# Designing a nanobody against TnpV

The site on this TnpV protein from Peptoniphilaceae is a mostly helical surface where charged side chains lie among hydrophobic ones. A binder has to cover the greasy patches without burying a charge that has no partner. The structures and binding effects described here may be plausible, but all are computed and none is measured.

Target sequence: MTVKVMDNKQYQKINGYWIPETKIESEQRPIRKYGHMRWKYLRESEKLSDMELLSELEITGQLMNYLADIEEEAEKIKDSRSAMMKERKIDSSLQKSNYQAYLQGVLQIEMELEEVILNTIVYA

Starting nanobody: QVQLQESGGGLVQAGGSLRLSCAASGSTSGLRYVTWYRQAPGKQREWVATMIGQDIIIYASSVEGRFTLSRDNAKNTVYLQMNSLKPEDTAVYYCNLYVNRRDYWGQGTQVTVSS

The predicted pose of the binder on its target:
Amino acid sequence: MTVKVMDNKQYQKINGYWIPETKIESEQRPIRKYGHMRWKYLRESEKLSDMELLSELEITGQLMNYLADIEEEAEKIKDSRSAMMKERKIDSSLQKSNYQAYLQGVLQIEMELEEVILNTIVYA
Amino acid sequence: QVQLQESGGGLVQAGGSLRLSCAASGSTSGLRYVTWYRQAPGKQREWVATMIGQDIIIYASSVEGRFTLSRDNAKNTVYLQMNSLKPEDTAVYYCNLYVNRRDYWGQGTQVTVSS
Repeated sequence: MTVKVMDNKQYQKINGYWIPETKIESEQRPIRKYGHMRWKYLRESEKLSDMELLSELEITGQLMNYLADIEEEAEKIKDSRSAMMKERKIDSSLQKSNYQAYLQGVLQIEMELEEVILNTIVYA
Repeated sequence: QVQLQESGGGLVQAGGSLRLSCAASGSTSGLRYVTWYRQAPGKQREWVATMIGQDIIIYASSVEGRFTLSRDNAKNTVYLQMNSLKPEDTAVYYCNLYVNRRDYWGQGTQVTVSS
């Protein structure tokens, strides 16, 4: 963790950006794969609304909170994995009797959840 | 903001059918994670079914085969089609939408199944 002081405030460098430390301390939530993907999308977007959103988040100091929100929303979607496996009978019995079907079922579930996350959260 | 309006409850004879609706206002992409719950008098709230995205639907074993979730994207509405209703299905049914890290709840709609 790299810390820098500017204008009598402490900052930490996160993904190439300096963020005020007081904001980081108030938001103890990790930013992982989907938060980083959302951030990249916003930086590269040519849509005016996305450019305005990113600018507002940066100006207000809310960017890290927003990305953590994105990550948590994606994790909520992923929390459905075990229920989907149960409902589709992708369990230890299937694993023992037909390992290929078990693996294919798990991968299909993970792909379906990924598509929802990408289409409705990351690239929204 | 997102607001939910539930409808379609009522009194029905055992073996009959009802269709519950959960209409969301102010959100066209917010029907990503919709759950129906029910609560009978004196019991804990019970999970009934969940819809994730367009095509992922999961049912509680007590209703599987009898209840069907569907959606109408143009109306921003999720439906719970309840067939072969039993007195045990009598409850207040609640719609929940998870979006923007918040749970939004409808007011509940009473379903009463007479024998």

Numbering runs sequentially along each chain, without an antibody scheme. At the start, the binder's CDR1 residues R32 and Y33 lie around target I77, CDR2 reaches toward target M84, and CDR3 faces the target's acidic D69, E72 and E73. Each design makes one or more swaps in the incumbent, the best design so far, and is compared with it.

## 1. V99R

The CDR3 swap V99R is predicted to boost binding. The arginine, like the valine before it, only grazes target E73, so the contacts do not explain the gain, though a positive charge may suit this acidic neighbourhood. This design becomes the incumbent.

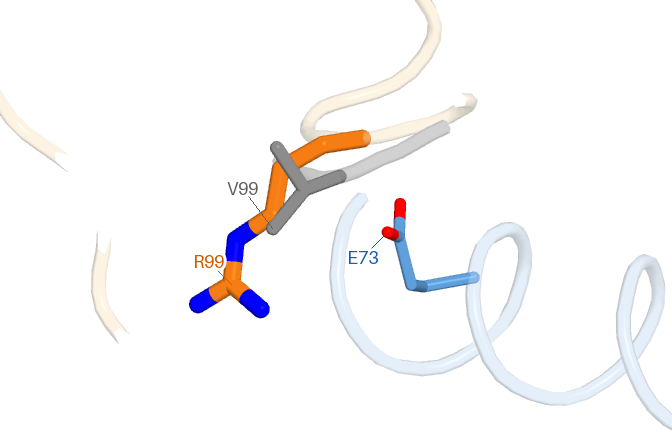
V99R beside target E73, with the old side chain gray, the new one orange and target residues blue. The close-ups each come from a single predicted structure, whose polar contacts are dashed; the text goes by what most predictions agree on, which may be fewer bonds.

## 2. R32K, I56L, I58P

Together, R32K, I56L and I58P are predicted to diminish binding sharply, and no reliable complex emerges. Binder R32 normally forms a salt bridge with target E73, a hydrogen bond to the T120 backbone and contacts with I77, V116 and I121. The two isoleucines cover the patch around target M84. Proline could also distort CDR2, but the causes cannot be separated.

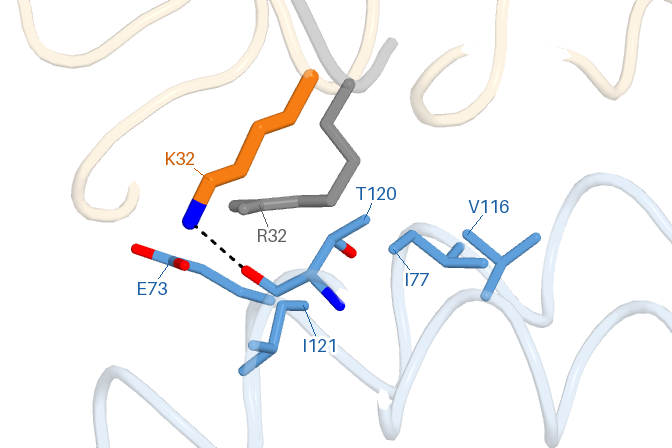
R32K with target E73, I77, V116, T120 and I121.

## 3. N100L

For N100L in CDR3, the predicted effect is strongly negative. The asparagine's link to target E73 is a backbone hydrogen bond, which leucine could in principle keep. With the variant's placement uncertain, the contacts offer no explanation.

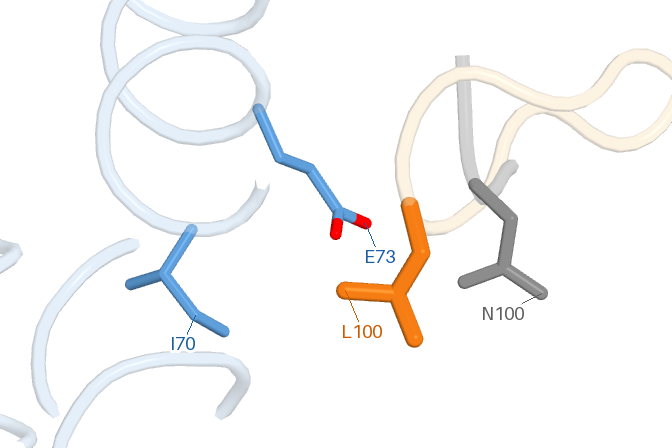
N100L with target I70 and E73.

## 4. R32N, I52L, N100L

Combining R32N, I52L and N100L is predicted to be deleterious, and the binding mode is unresolved. Asparagine cannot reproduce the salt bridge from binder R32 to target E73, and I52L reshapes the side chain touching target I77. Even so, the setback is smaller than with N100L alone.

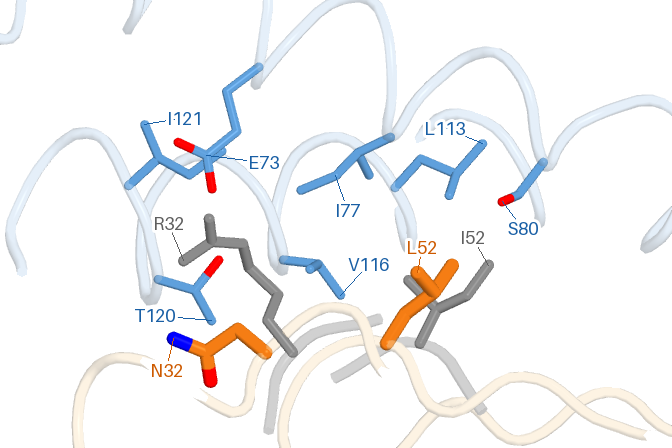
R32N and I52L with target residues including E73, I77, V116 and T120.

## 5. Q54N

Q54N in CDR2 is predicted to diminish binding greatly, leaving no trustworthy pose. The glutamine has no persistent contact with the target, so the interface does not account for this. A change in loop conformation is one possibility.

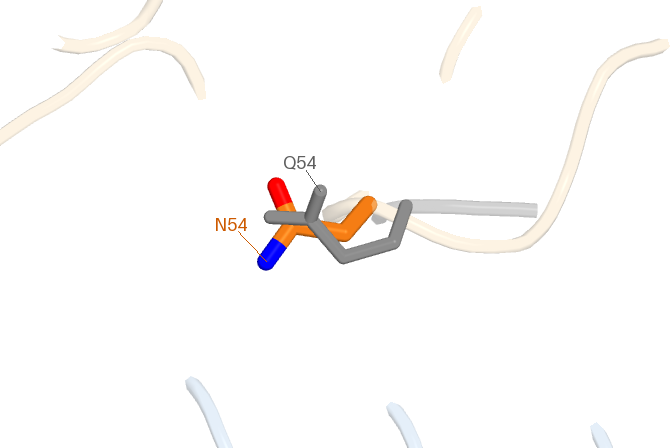
Q54N, with no target residue near enough to draw.

## 6. R32N

On its own, R32N has a large negative predicted effect, and the nanobody finds no definite position. Arginine spans target E73 and the hydrophobic patch around V116, so a short, neutral amide probably leaves too much uncovered in this incumbent.

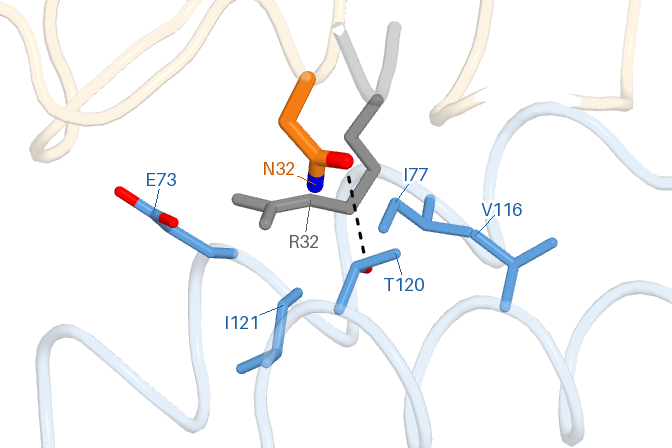
R32N with target E73, I77, V116, T120 and I121.

## 7. R32Y, R99L, N100R

The trio R32Y, R99L and N100R is predicted to be highly deleterious. It removes two arginines near target E73 and installs another at binder position 100. No dependable complex forms to show whether the relocated charge or the new aromatic ring finds a partner.

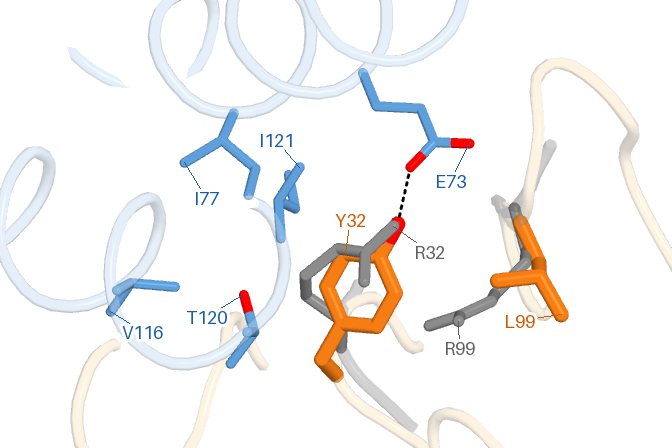
R32Y and R99L with target residues including E73, I77 and T120.

## 8. I52K, I56V, R99N

With I52K, I56V and R99N, the predicted effect is strongly negative and the docking is uncertain. Lysine puts a charge where the binder meets hydrophobic target I77, valine offers less surface to target M84 and L113, and the charge at binder position 99 is gone. Any of these could contribute.

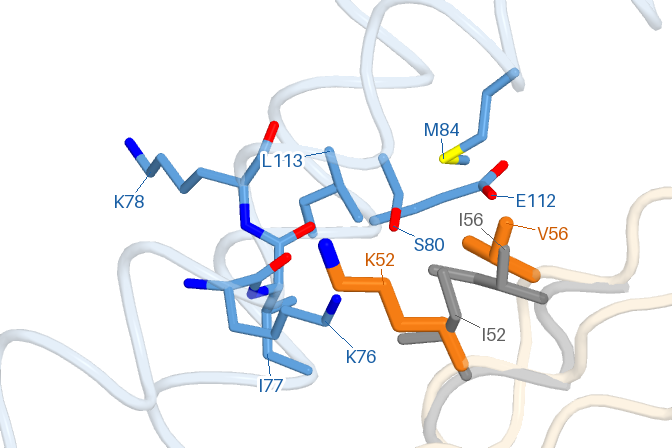
I52K and I56V, laid onto the incumbent's pose, with target residues including I77, M84 and L113.

## 9. R32N, I52L, I57T

R32N, I52L and I57T together are predicted to be beneficial. Binder N32 keeps only a contact with target T120, L52 shifts from target I77 to V116, and T57 skims target E87 as the isoleucine did. Binder Y33 loses its hydrogen bond to target S80, I56 its contact with M84, and R101 its backbone hydrogen bond to E73.

These losses do not explain an improvement. Since R32N fares badly alone, its companions apparently compensate, perhaps by letting the loops settle differently. All three swaps enter the incumbent.

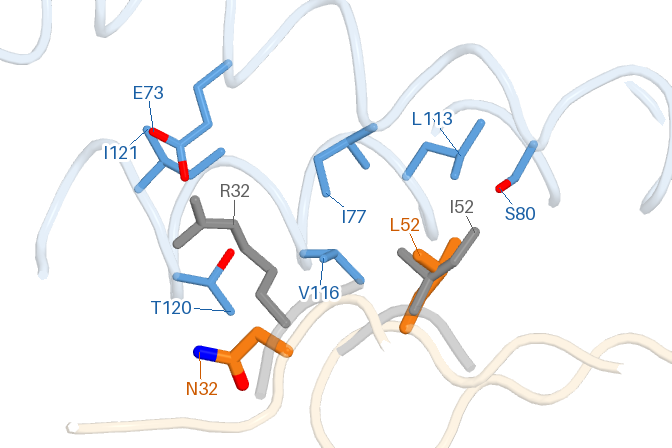
R32N and I52L with target residues including I77, V116 and T120.

## 10. G53N, I56N

Pairing G53N with I56N is predicted to diminish binding severely, with no clear binding mode. Binder G53 sits at the edge of target V116 and T120, where a side chain may not fit. Binder I56 rests against target E112, and asparagine removes its hydrophobic surface.

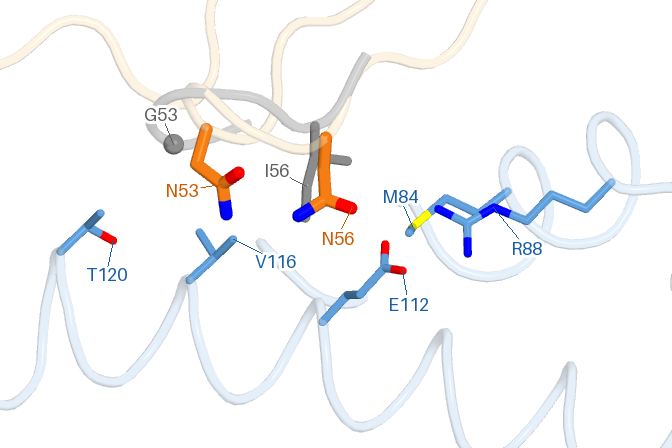
G53N and I56N, laid onto the incumbent's pose, with target residues including M84, E112, V116 and T120.

## 11. I56Y, Y98E

The predicted effect of I56Y with Y98E is strongly negative, and the complex is poorly defined. Tyrosine adds bulk beside target E112. Glutamate at binder position 98 might pair with target K76, but it removes the ring resting on that lysine and brings an acid near target E73.

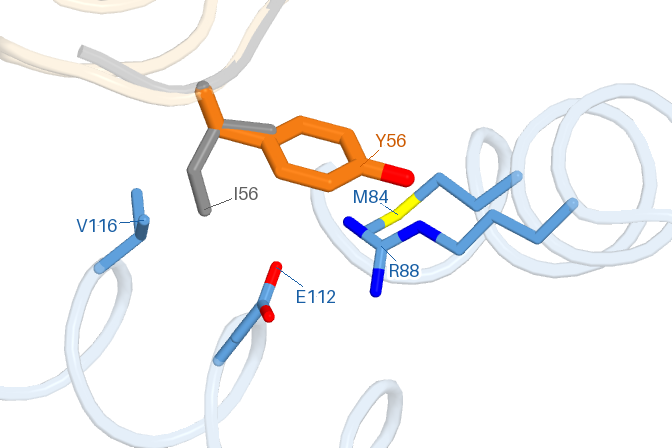
I56Y, laid onto the incumbent's pose, with target M84, R88, E112 and V116.

## 12. L52Y, Y59Q

L52Y plus Y59Q is predicted to be very deleterious, yielding no credible pose. A tyrosine may be too large where binder L52 meets target V116. Binder Y59 hydrogen-bonds to target E87 through a backbone link, so the contacts give no obvious cost for replacing its ring.

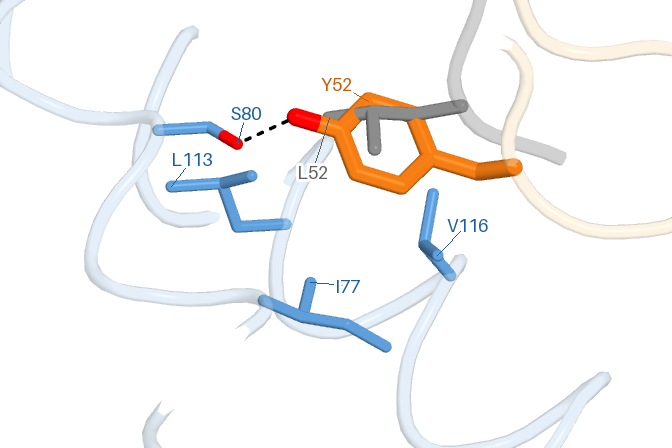
L52Y with target I77, S80, L113 and V116.

## 13. T57D

T57D is predicted to diminish binding, even though binder I56 regains its contact with target M84. Threonine and aspartate both just brush target E87, so repulsion between the two acids is a plausible cause.

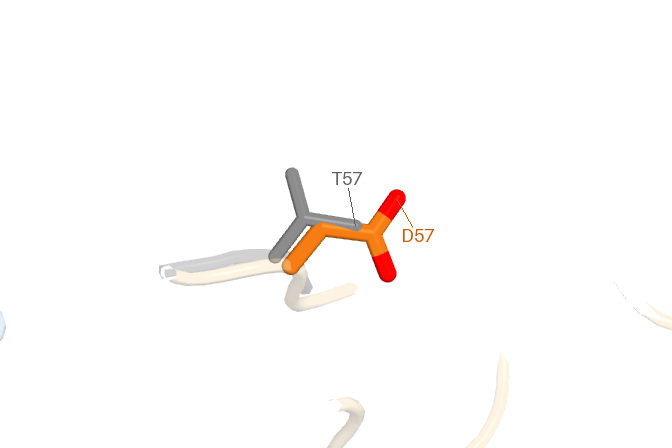
T57D, with no target residue close enough to appear.

## 14. Y98D

Y98D alone has a large negative predicted effect, and the nanobody cannot be placed reliably. The tyrosine lies against target K76. This suggests that a broad surface serves that lysine better than an opposite charge does, particularly with target E73 nearby.

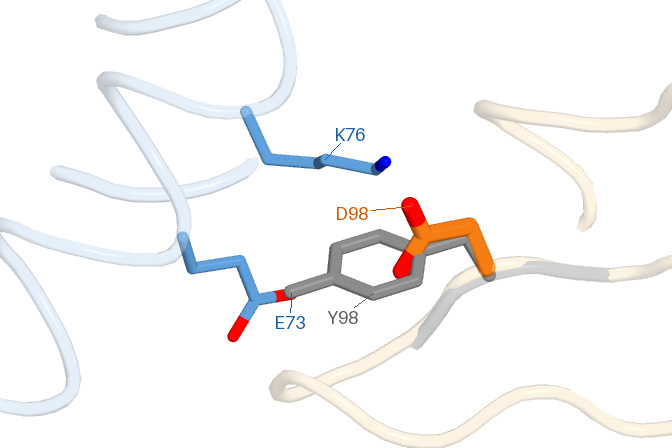
Y98D, laid onto the incumbent's pose, with target E73 and K76.

## 15. Y98W, R101K

Although conservative, Y98W and R101K are jointly predicted to be highly deleterious, and no settled pose results. Tryptophan enlarges the ring against target K76. Lysine keeps the charge but lacks the guanidinium with which binder R101 bridges target D69 and E72. Either swap could be responsible.

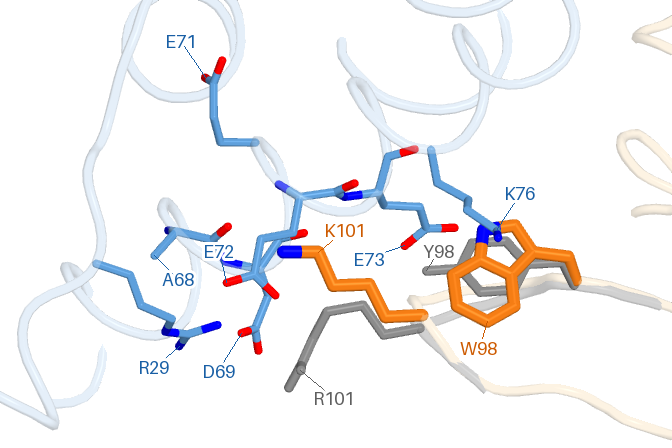
Y98W and R101K, laid onto the incumbent's pose, with target residues including D69, E72 and K76.

## 16. Y33F, N100L

Y33F with N100L is predicted to boost binding greatly. Binder F33 keeps the contacts with target K76 and I77, shedding a hydroxyl that no longer bonds to S80. Binder L100 retains the backbone hydrogen bond to target E73 and now nestles against Y66, D69 and I70. Elsewhere, binder L52 reaches target I77, I56 reaches M84 and Y98 reaches E73, while R101 loses its salt bridge to D69.

Broader hydrophobic contact probably outweighs that loss. N100L is unfavourable in designs 3 and 4, so its value seems to depend on Y33F, the swaps from design 9, or both. The pair is carried forward.

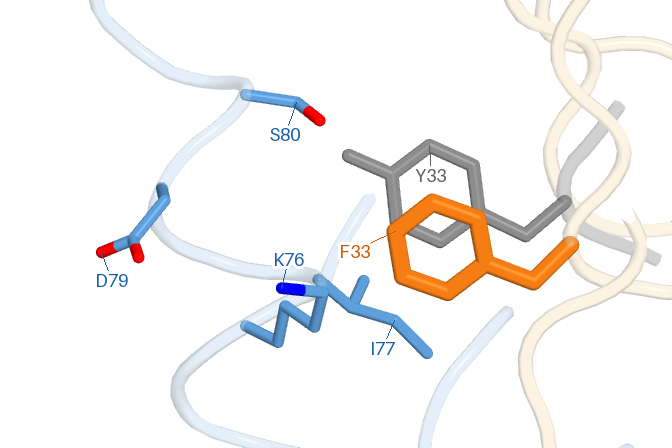
Y33F with target K76, I77, D79 and S80.

## 17. R101L

For R101L, the predicted effect is strongly negative. Leucine still touches target D69 and E72, adds E73 and ends the like-charge encounter with target R29, but it gives up the salt bridge to E72. Binder L52 also loses target I77, and Y98 and R99 lose E73. This acidic patch appears to need a charged partner more than hydrocarbon cover.

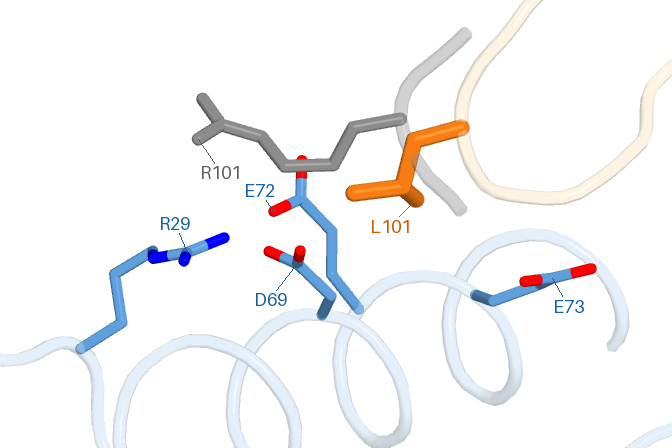
R101L with target R29, D69, E72 and E73.

## 18. N32A, G53L

N32A and G53L together are predicted to diminish binding markedly, leaving the pose in doubt. Alanine trims the binder side chain touching target T120, while leucine may crowd target V116 and T120, which the glycine only just reaches.

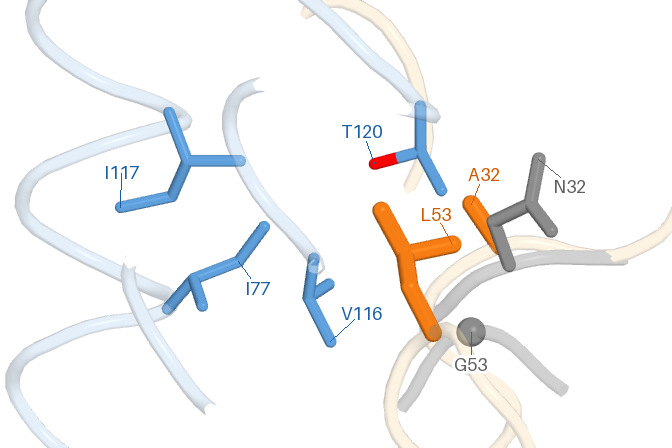
N32A and G53L, laid onto the incumbent's pose, with target I77, V116, I117 and T120.

## 19. G53T, Y98Q, L100Y

G53T, Y98Q and L100Y are predicted to be strongly deleterious as a set, with no convincing complex. The binder loses its glycine beside target V116 and its ring against target E73 and K76. A larger side chain also replaces the leucine fitted against target Y66 and I70. The individual effects are unknown.

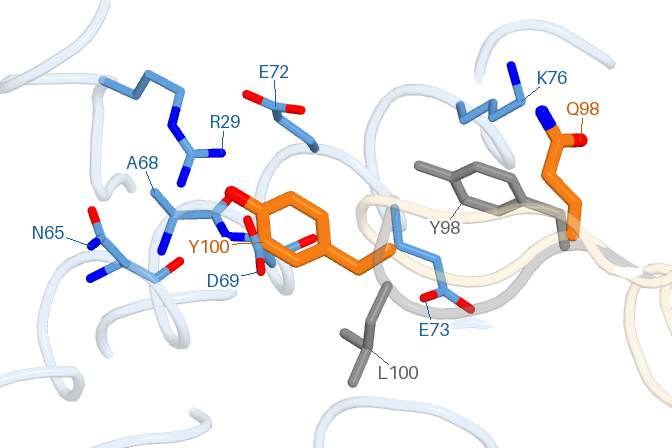
Y98Q and L100Y, laid onto the incumbent's pose, with target residues including D69, E72, E73 and K76.

## What this target wants

Design 16 is the best overall, carrying R32N, Y33F, I52L, I57T, V99R and N100L. It is predicted to bind far better than the starting nanobody, and its interface is modelled with confidence.

Final sequence: QVQLQESGGGLVQAGGSLRLSCAASGSTSGLNFVTWYRQAPGKQREWVATMLGQDITIYASSVEGRFTLSRDNAKNTVYLQMNSLKPEDTAVYYCNLYRLRRDYWGQGTQVTVSS

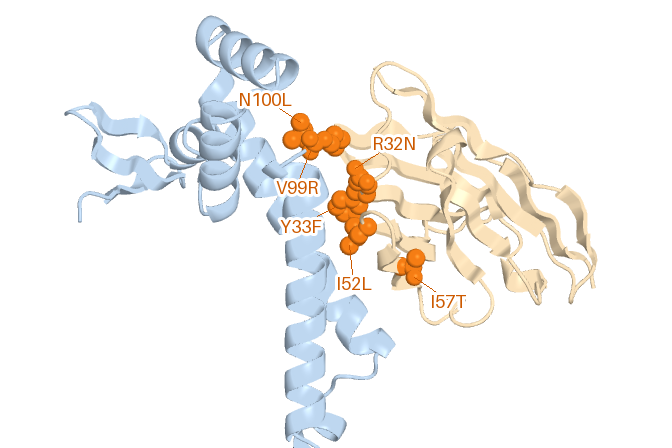
The final complex, with the target pale blue, the binder pale orange and side chains that differ from the start as orange spheres.

The predictions favor hydrophobic cover along the helices. Binder F33 and L52 meet target I77, I56 and I58 flank target M84, and L100 lies against target Y66 and I70. Tyrosine at binder position 98 covers target K76. For the acidic patch they favor arginines, with binder R99 forming a salt bridge to target E73 in the final complex and R101 forming one to E72.

They disfavor acids at binder positions 57 and 98, a hydrophobic replacement for R101, and shortening Q54. Every design that replaces binder G53 or I56 also fares badly, though always with other swaps present. Context matters as well: R32N and N100L are each predicted to be deleterious when tried alone, yet both belong to the most favored design.